Target sequence: MTYTLRIRELRQKLGLSQSALADKSGVPQTTISAIESGTNLTYETAKKLARALGVSTDELSVEVTE

Starting binder sequence: SPPTKSQRVFFNMAIDNLRRAVEAGDVRRTLFIIADLVEVAIEGGMPREAIREAYRIKELIERYFGDPKERERAKKRLEREIKRLRKLQ

The target was prophage P1 protein 12, a phage transcription regulator from Lactobacillales, or possibly one domain of it. The 89-residue minibinder met it with two helices. On the first, Phe10 lay against target Leu41, Thr42, Tyr43 and Ala46, and Ser6 hydrogen-bonded to target Thr57 and Asp58. On the second, Asp36, Glu39, Val40 and Glu43 gathered around target Tyr43.

All structures and binding outcomes here were computed, not measured. Each mutant was built from, and compared with, the best design so far, called the parent sequence. Residues belong to the binder unless marked as the target's.

## Mutant 1

T4S/F32L came back with predicted affinity about level. Ser4, in the loop before the first helix, only grazed target Asp58, as threonine had. Leu32, on the second helix, gave up phenylalanine's contact with target Thr42, suggesting that this contact mattered little. The parent sequence stayed.

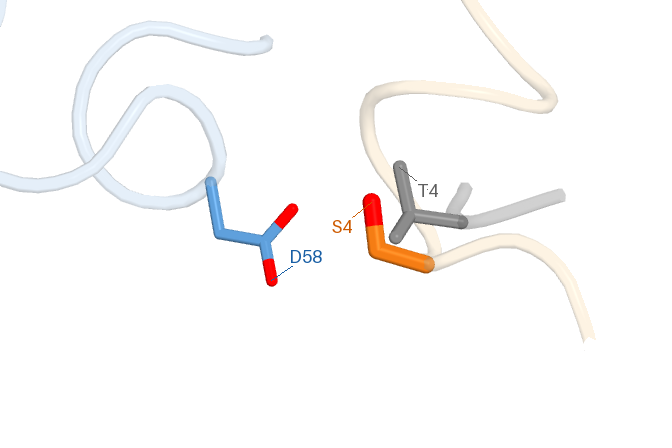
T4S near target Asp58, with the old side chain gray, the new one orange and target residues blue. These views use one predicted model apiece and draw its polar contacts as dashes; the text counts only contacts that most of the models share.

## Mutant 2

Carrying K5H/F32M/E43D, the binder was predicted to bind better. Lys5 had hardly reached target Asp58, whereas His5 hydrogen-bonded to target Glu63. The shorter Asp43 kept glutamate's hydrogen bond to target Tyr43 and salt bridge to target Lys47, while Met32 let go of target Thr42. The histidine's bond may have helped, though no substitution was isolated. This became the parent sequence.

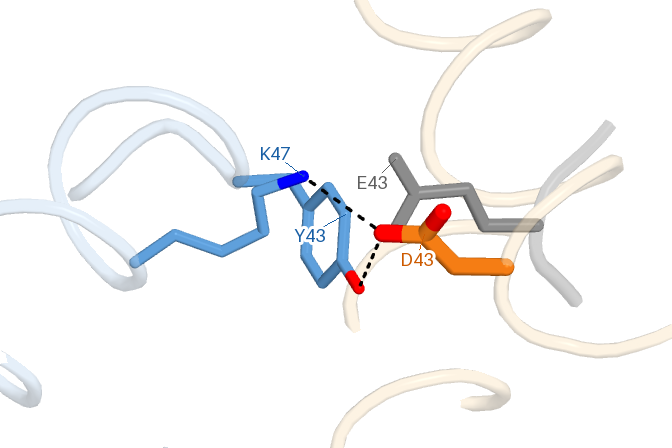
E43D with target Tyr43 and Lys47.

## Mutant 3

The modelled outcome of H5M/D36T was a much less stable complex, with no reliable binding pose. Methionine could not replace His5's hydrogen bond. Asp36 had bonded to the backbone of target Tyr43 and Glu44, at the start of a helix, where exposed amide groups welcome a carboxylate. Shorter, neutral threonine probably suited that spot poorly.

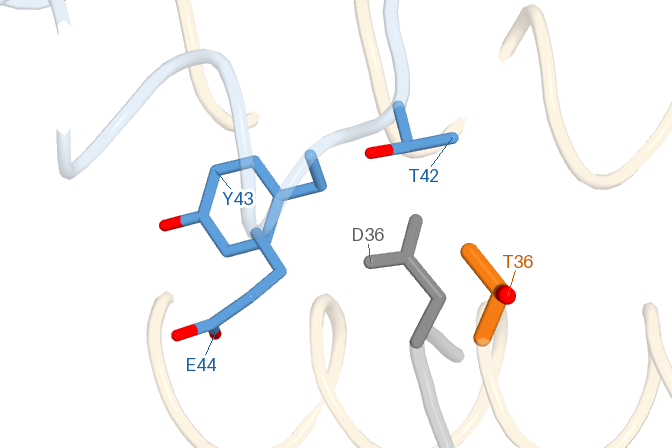
D36T with target Thr42, Tyr43 and Glu44.

## Mutant 4

Here V40A/D43E lowered predicted binding sharply, and no convincing pose emerged. Both positions had touched target Tyr43. Glutamate had already served at position 43 in the starting design, so suspicion fell on Ala40, which offered less nonpolar surface to the ring.

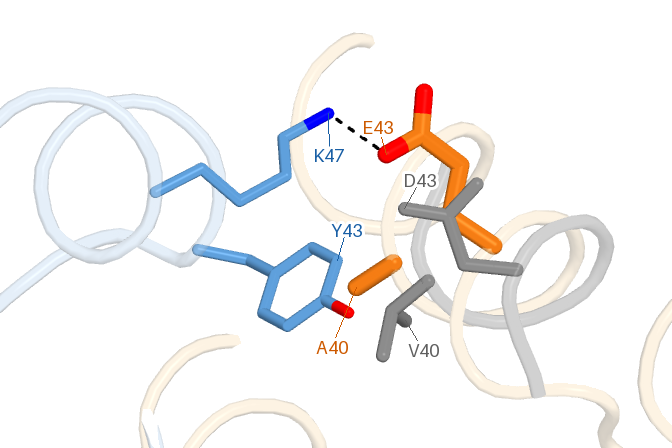
D43E and V40A with target Tyr43 and Lys47.

## Mutant 5

As a result of F10Y/D36I/E39A, much predicted affinity was lost, and the binder could not be placed reliably. Tyr10 added a hydroxyl to a largely nonpolar contact, Ile36 could not accept hydrogen bonds from the target backbone, and Ala39 lacked the charge that had paired with target Lys47. Any could have contributed.

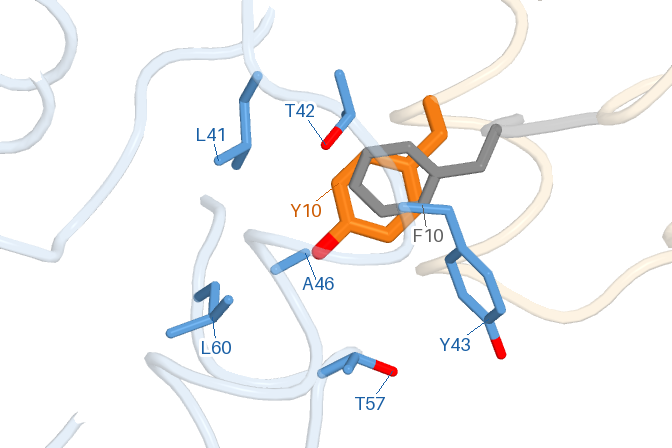
F10Y with target Leu41, Thr42, Tyr43, Ala46, Thr57 and Leu60.

## Mutant 6

Applied to this binder, F10L/E39Y/V40M was predicted to be highly detrimental, leaving its placement uncertain. Phe10, Glu39 and Val40 had all rested on target Tyr43. Removing a ring, exchanging an acid for a bulky aromatic and lengthening the valine plausibly spoiled that shared fit.

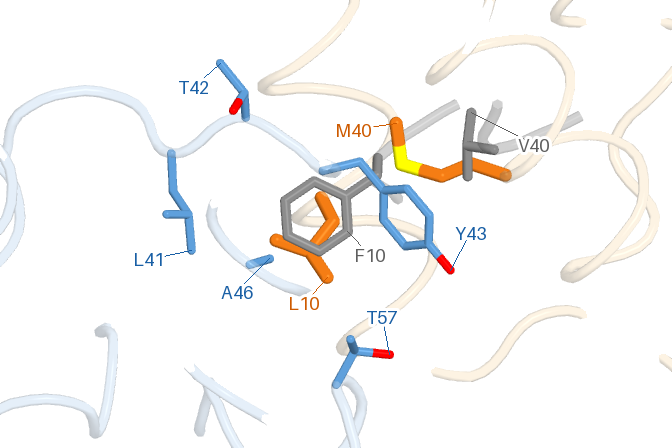
F10L and V40M with target Leu41, Thr42, Tyr43, Ala46 and Thr57.

## Mutant 7

Q7Y/F10W/V40L came back with predicted affinity far down and no dependable pose. Gln7, which had hydrogen-bonded to target Tyr43 in the starting design, grew larger, as did the other two side chains. Crowding around that tyrosine was a possible cause. The parent sequence remained mutant 2.

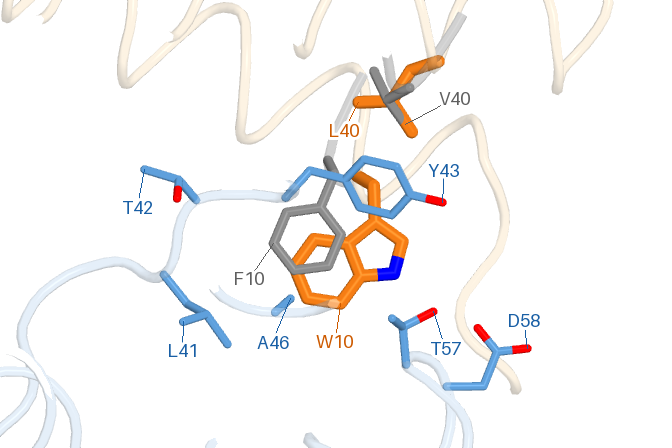
F10W and V40L with target Leu41, Thr42, Tyr43, Ala46, Thr57 and Asp58.

## Mutant 8

Carrying T4S/I33L, the binder was predicted to bind far better. Ser4 kept the hydrogen bond to target Asp58 that Thr4 made in the parent sequence. Leu33 just brushed target Thr42, where isoleucine had made no lasting contact.

These small local differences hardly explained the gain, but the whole pose shifted. His5 now lay against target Val62 and bonded to the backbone of target Glu63, while Ser6 traded its earlier bonds to target Thr57 and Asp58 for one to the latter's backbone carbonyl. Better seating along the target's final strand was a plausible reason. This became the parent sequence.

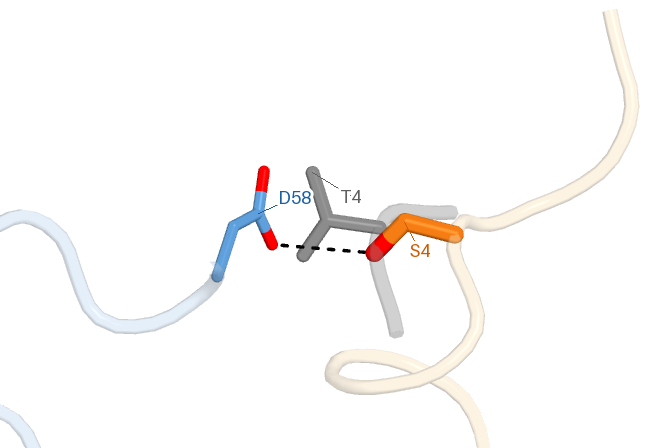
T4S with target Asp58, the old binder overlaid on the new pose.

## Mutant 9

The modelled outcome of S4F/L33D was a greatly destabilized complex. Phe4 had no hydroxyl for target Asp58, and neither it nor the newly charged Asp33 held a steady contact. His5 also lost its hold on target Val62 and the backbone of target Glu63, suggesting that it depended on its surroundings.

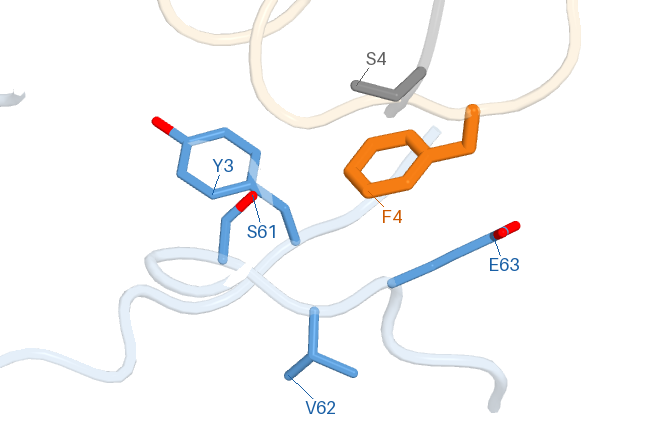
S4F with target Tyr3, Ser61, Val62 and Glu63, the old binder overlaid on the new pose.

## Mutant 10

Here H5K/S6D/Q7N lowered predicted binding greatly. His5 had nestled against target Met1 and Ser61 through Glu63, but Lys5 only skimmed that strand. Asp6 lost serine's bond to target Ser61 and put a negative charge beside target Asp58, probably causing repulsion. Asn7, like glutamine in the parent sequence, made only a glancing contact.

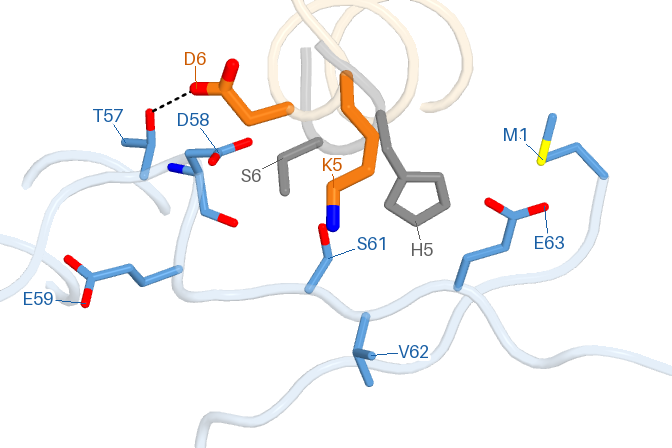
H5K and S6D with target Met1, Thr57, Asp58, Glu59, Ser61, Val62 and Glu63.

## Mutant 11

As a result of S4D/V9Y/V40I, predicted affinity fell steeply, and no trustworthy pose remained. Asp4 replaced a hydrogen-bond donor to target Asp58 with a like charge. Tyr9 and Ile40 added bulk where valines had met target Tyr3 and Tyr43, respectively. Their effects could not be separated.

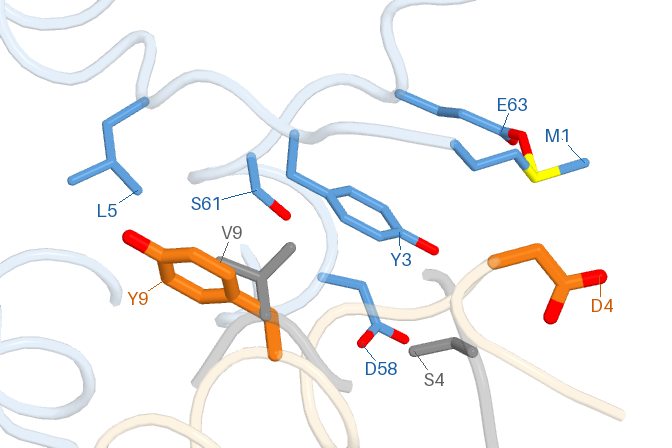
V9Y and S4D with target Met1, Tyr3, Leu5, Asp58, Ser61 and Glu63.

## Mutant 12

Applied to this binder, S4K/H5N/F10W was predicted to be strongly detrimental. Lys4 lost the bond to target Asp58 despite its complementary charge. Asn5 bonded to target Glu63 but lacked histidine's broad packing. Trp10 kept phenylalanine's contacts, which by now included target Thr57 and Leu60, and also reached target Leu5. The larger ring apparently fitted, so the damage may have come from positions 4 and 5.

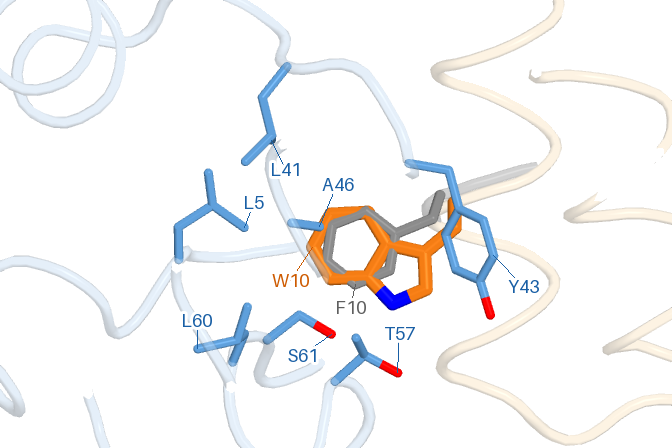
F10W with target Leu5, Leu41, Tyr43, Ala46, Thr57, Leu60 and Ser61.

## Mutant 13

S6Y/D36T/V40L came back with predicted affinity far down and the binding mode unresolved. Tyr6 put a large ring where serine had bonded to target Asp58 and Ser61. Thr36 removed the carboxylate facing the target backbone, and Leu40 reshaped the contact with target Tyr43, so both helices were probably disturbed.

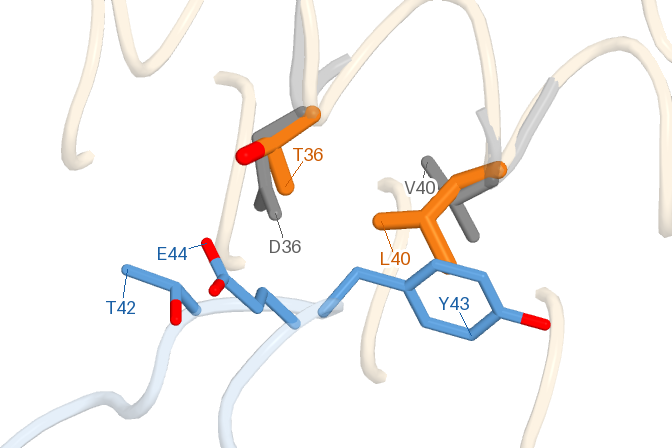
D36T and V40L with target Thr42, Tyr43 and Glu44, the mutant overlaid on the earlier pose.

## Mutant 14

Carrying H5K/R8K/A54L, the binder was predicted to bind worse. Lys5 touched target Tyr3 and formed a salt bridge with target Glu63, but gave up histidine's backbone bond and packing along the strand. Lys8 lost arginine's contact with target Met1, and position 54, on the third helix, stayed off the interface. The new charge pair apparently could not make up for these losses.

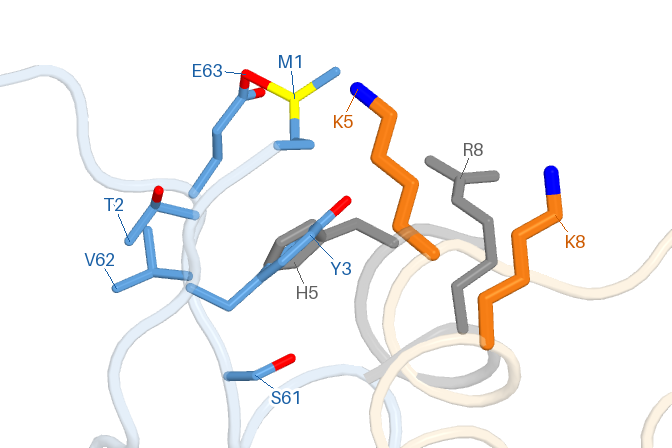
H5K and R8K with target Met1, Thr2, Tyr3, Ser61, Val62 and Glu63.

## Mutant 15

The modelled outcome of V9H/E39Q was a far less stable complex. His9 went beyond valine's contact with target Tyr3, touching target Thr4 and Leu5 and bonding to target Ser61, but His5 came away from target Glu63. Neutral Gln39 still lay on target Tyr43, without the salt bridge to target Lys47. The added contacts seemingly were worth less than those lost.

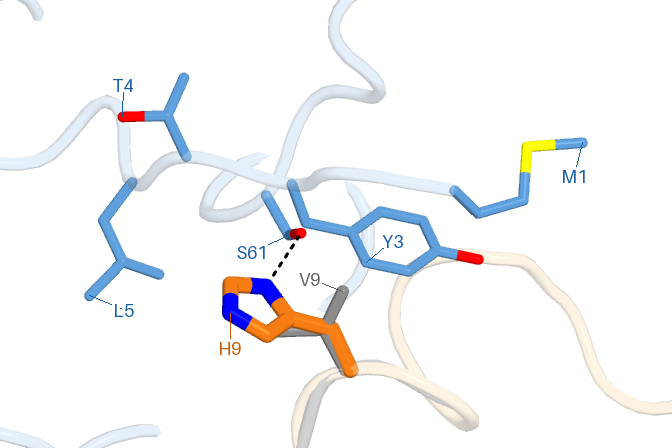
V9H with target Met1, Tyr3, Thr4, Leu5 and Ser61.

## Mutant 16

Here D36N/V40I lowered predicted binding drastically, leaving no credible pose. Both substitutions were conservative: Asn36 kept aspartate's size without its charge, and Ile40 added one carbon. The region around target Tyr43 thus appeared very sensitive to charge, shape or both.

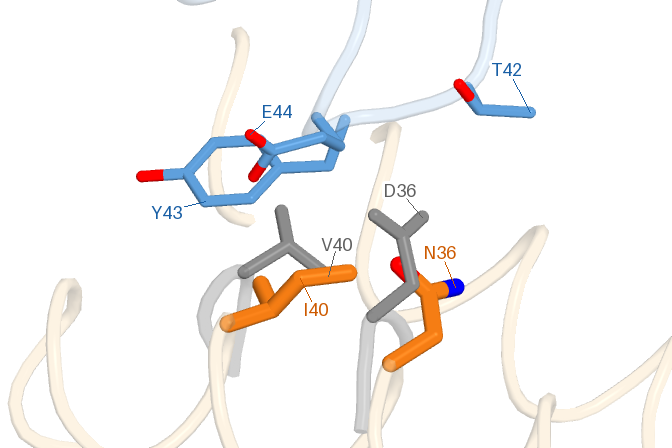
D36N and V40I with target Thr42, Tyr43 and Glu44.

## Mutant 17

As a result of H5R/S6A/E39F, much predicted affinity was lost. Arg5 bonded to target Asp58 and Ser61 in place of histidine's packing, and Ala6 lacked serine's hydroxyl. Phe39 lay against target Tyr43, Glu44 and Lys47, while Asp43 took over the salt bridge. Ser4 lost its bond and Phe10 left target Thr57 and Leu60, suggesting a poorly seated first helix.

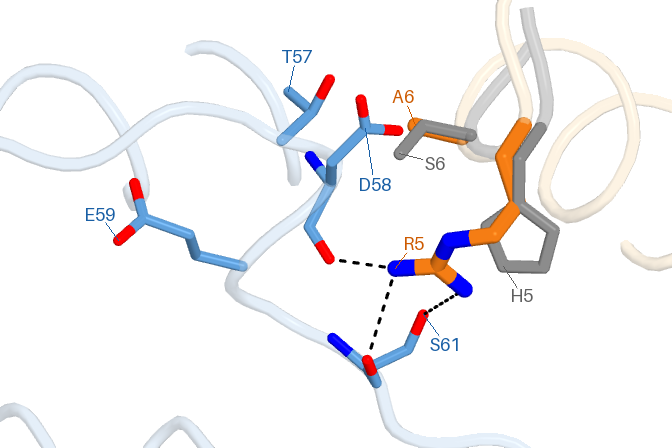
H5R and S6A with target Thr57, Asp58, Glu59 and Ser61, the old binder overlaid on the new pose.

## Mutant 18

Applied to this binder, S6Y/F10I/E39L was predicted to be detrimental. Tyr6 exchanged serine's hydrogen bonds for packing on target Thr57, Asp58 and Leu60, perhaps partly compensating for Ile10, which reached only target Leu41. Leu39 stayed on target Tyr43 but could not form a salt bridge, and Asp36 and Asp43 each lost hydrogen bonding.

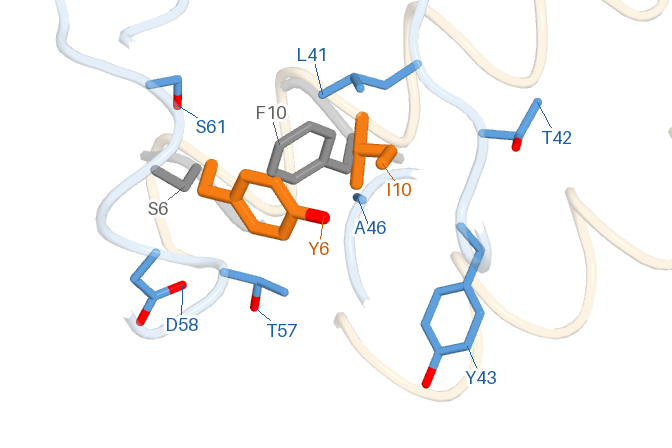
S6Y and F10I with target Leu41, Thr42, Tyr43, Ala46, Thr57, Asp58 and Ser61.

## The resulting design

The best design was mutant 8, carrying T4S/K5H/F32M/I33L/E43D relative to the start. It had a confidently modelled interface and was predicted to bind far better than the starting design.

Final binder sequence: SPPSHSQRVFFNMAIDNLRRAVEAGDVRRTLMLIADLVEVAIDGGMPREAIREAYRIKELIERYFGDPKERERAKKRLEREIKRLRKLQ

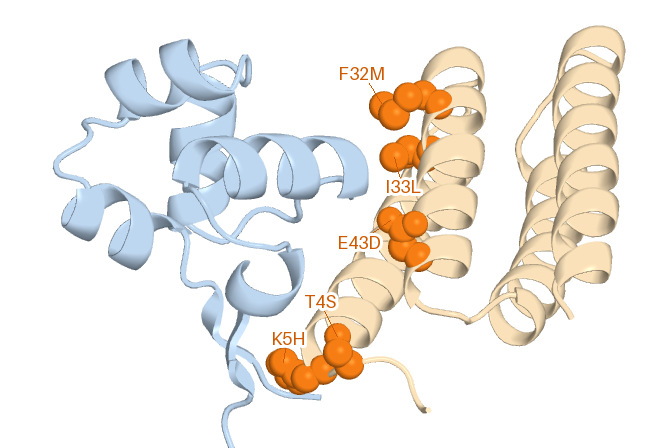
The final complex, with the target pale blue, the binder pale orange and side chains that differ from the start as orange spheres.

Because substitutions always came in groups, the preferences at single positions remained inferences. On the second helix, the predictions favored Asp36 against the backbone of target Tyr43 and Glu44, and compact Val40 against the tyrosine's ring. Every mutant without a reliable pose had altered at least one of these two. They also favored acids at positions 39 and 43, near target Lys47 and Tyr43.

At and just before the first helix, the predictions favored small hydroxyl side chains at positions 4 and 6 near target Asp58, histidine at 5 along the target's final strand, valine at 9 against target Tyr3, and phenylalanine at 10 in the nonpolar patch around target Leu41, Ala46 and Leu60. Met13 extended the packing, and Asp16 and Asn17 bonded to target Asn40. The predictions argued against acids beside target Asp58, extra bulk at positions 4, 6 and 9, long basic side chains at 5, removing the charge at 36 or 39, and resizing Val40.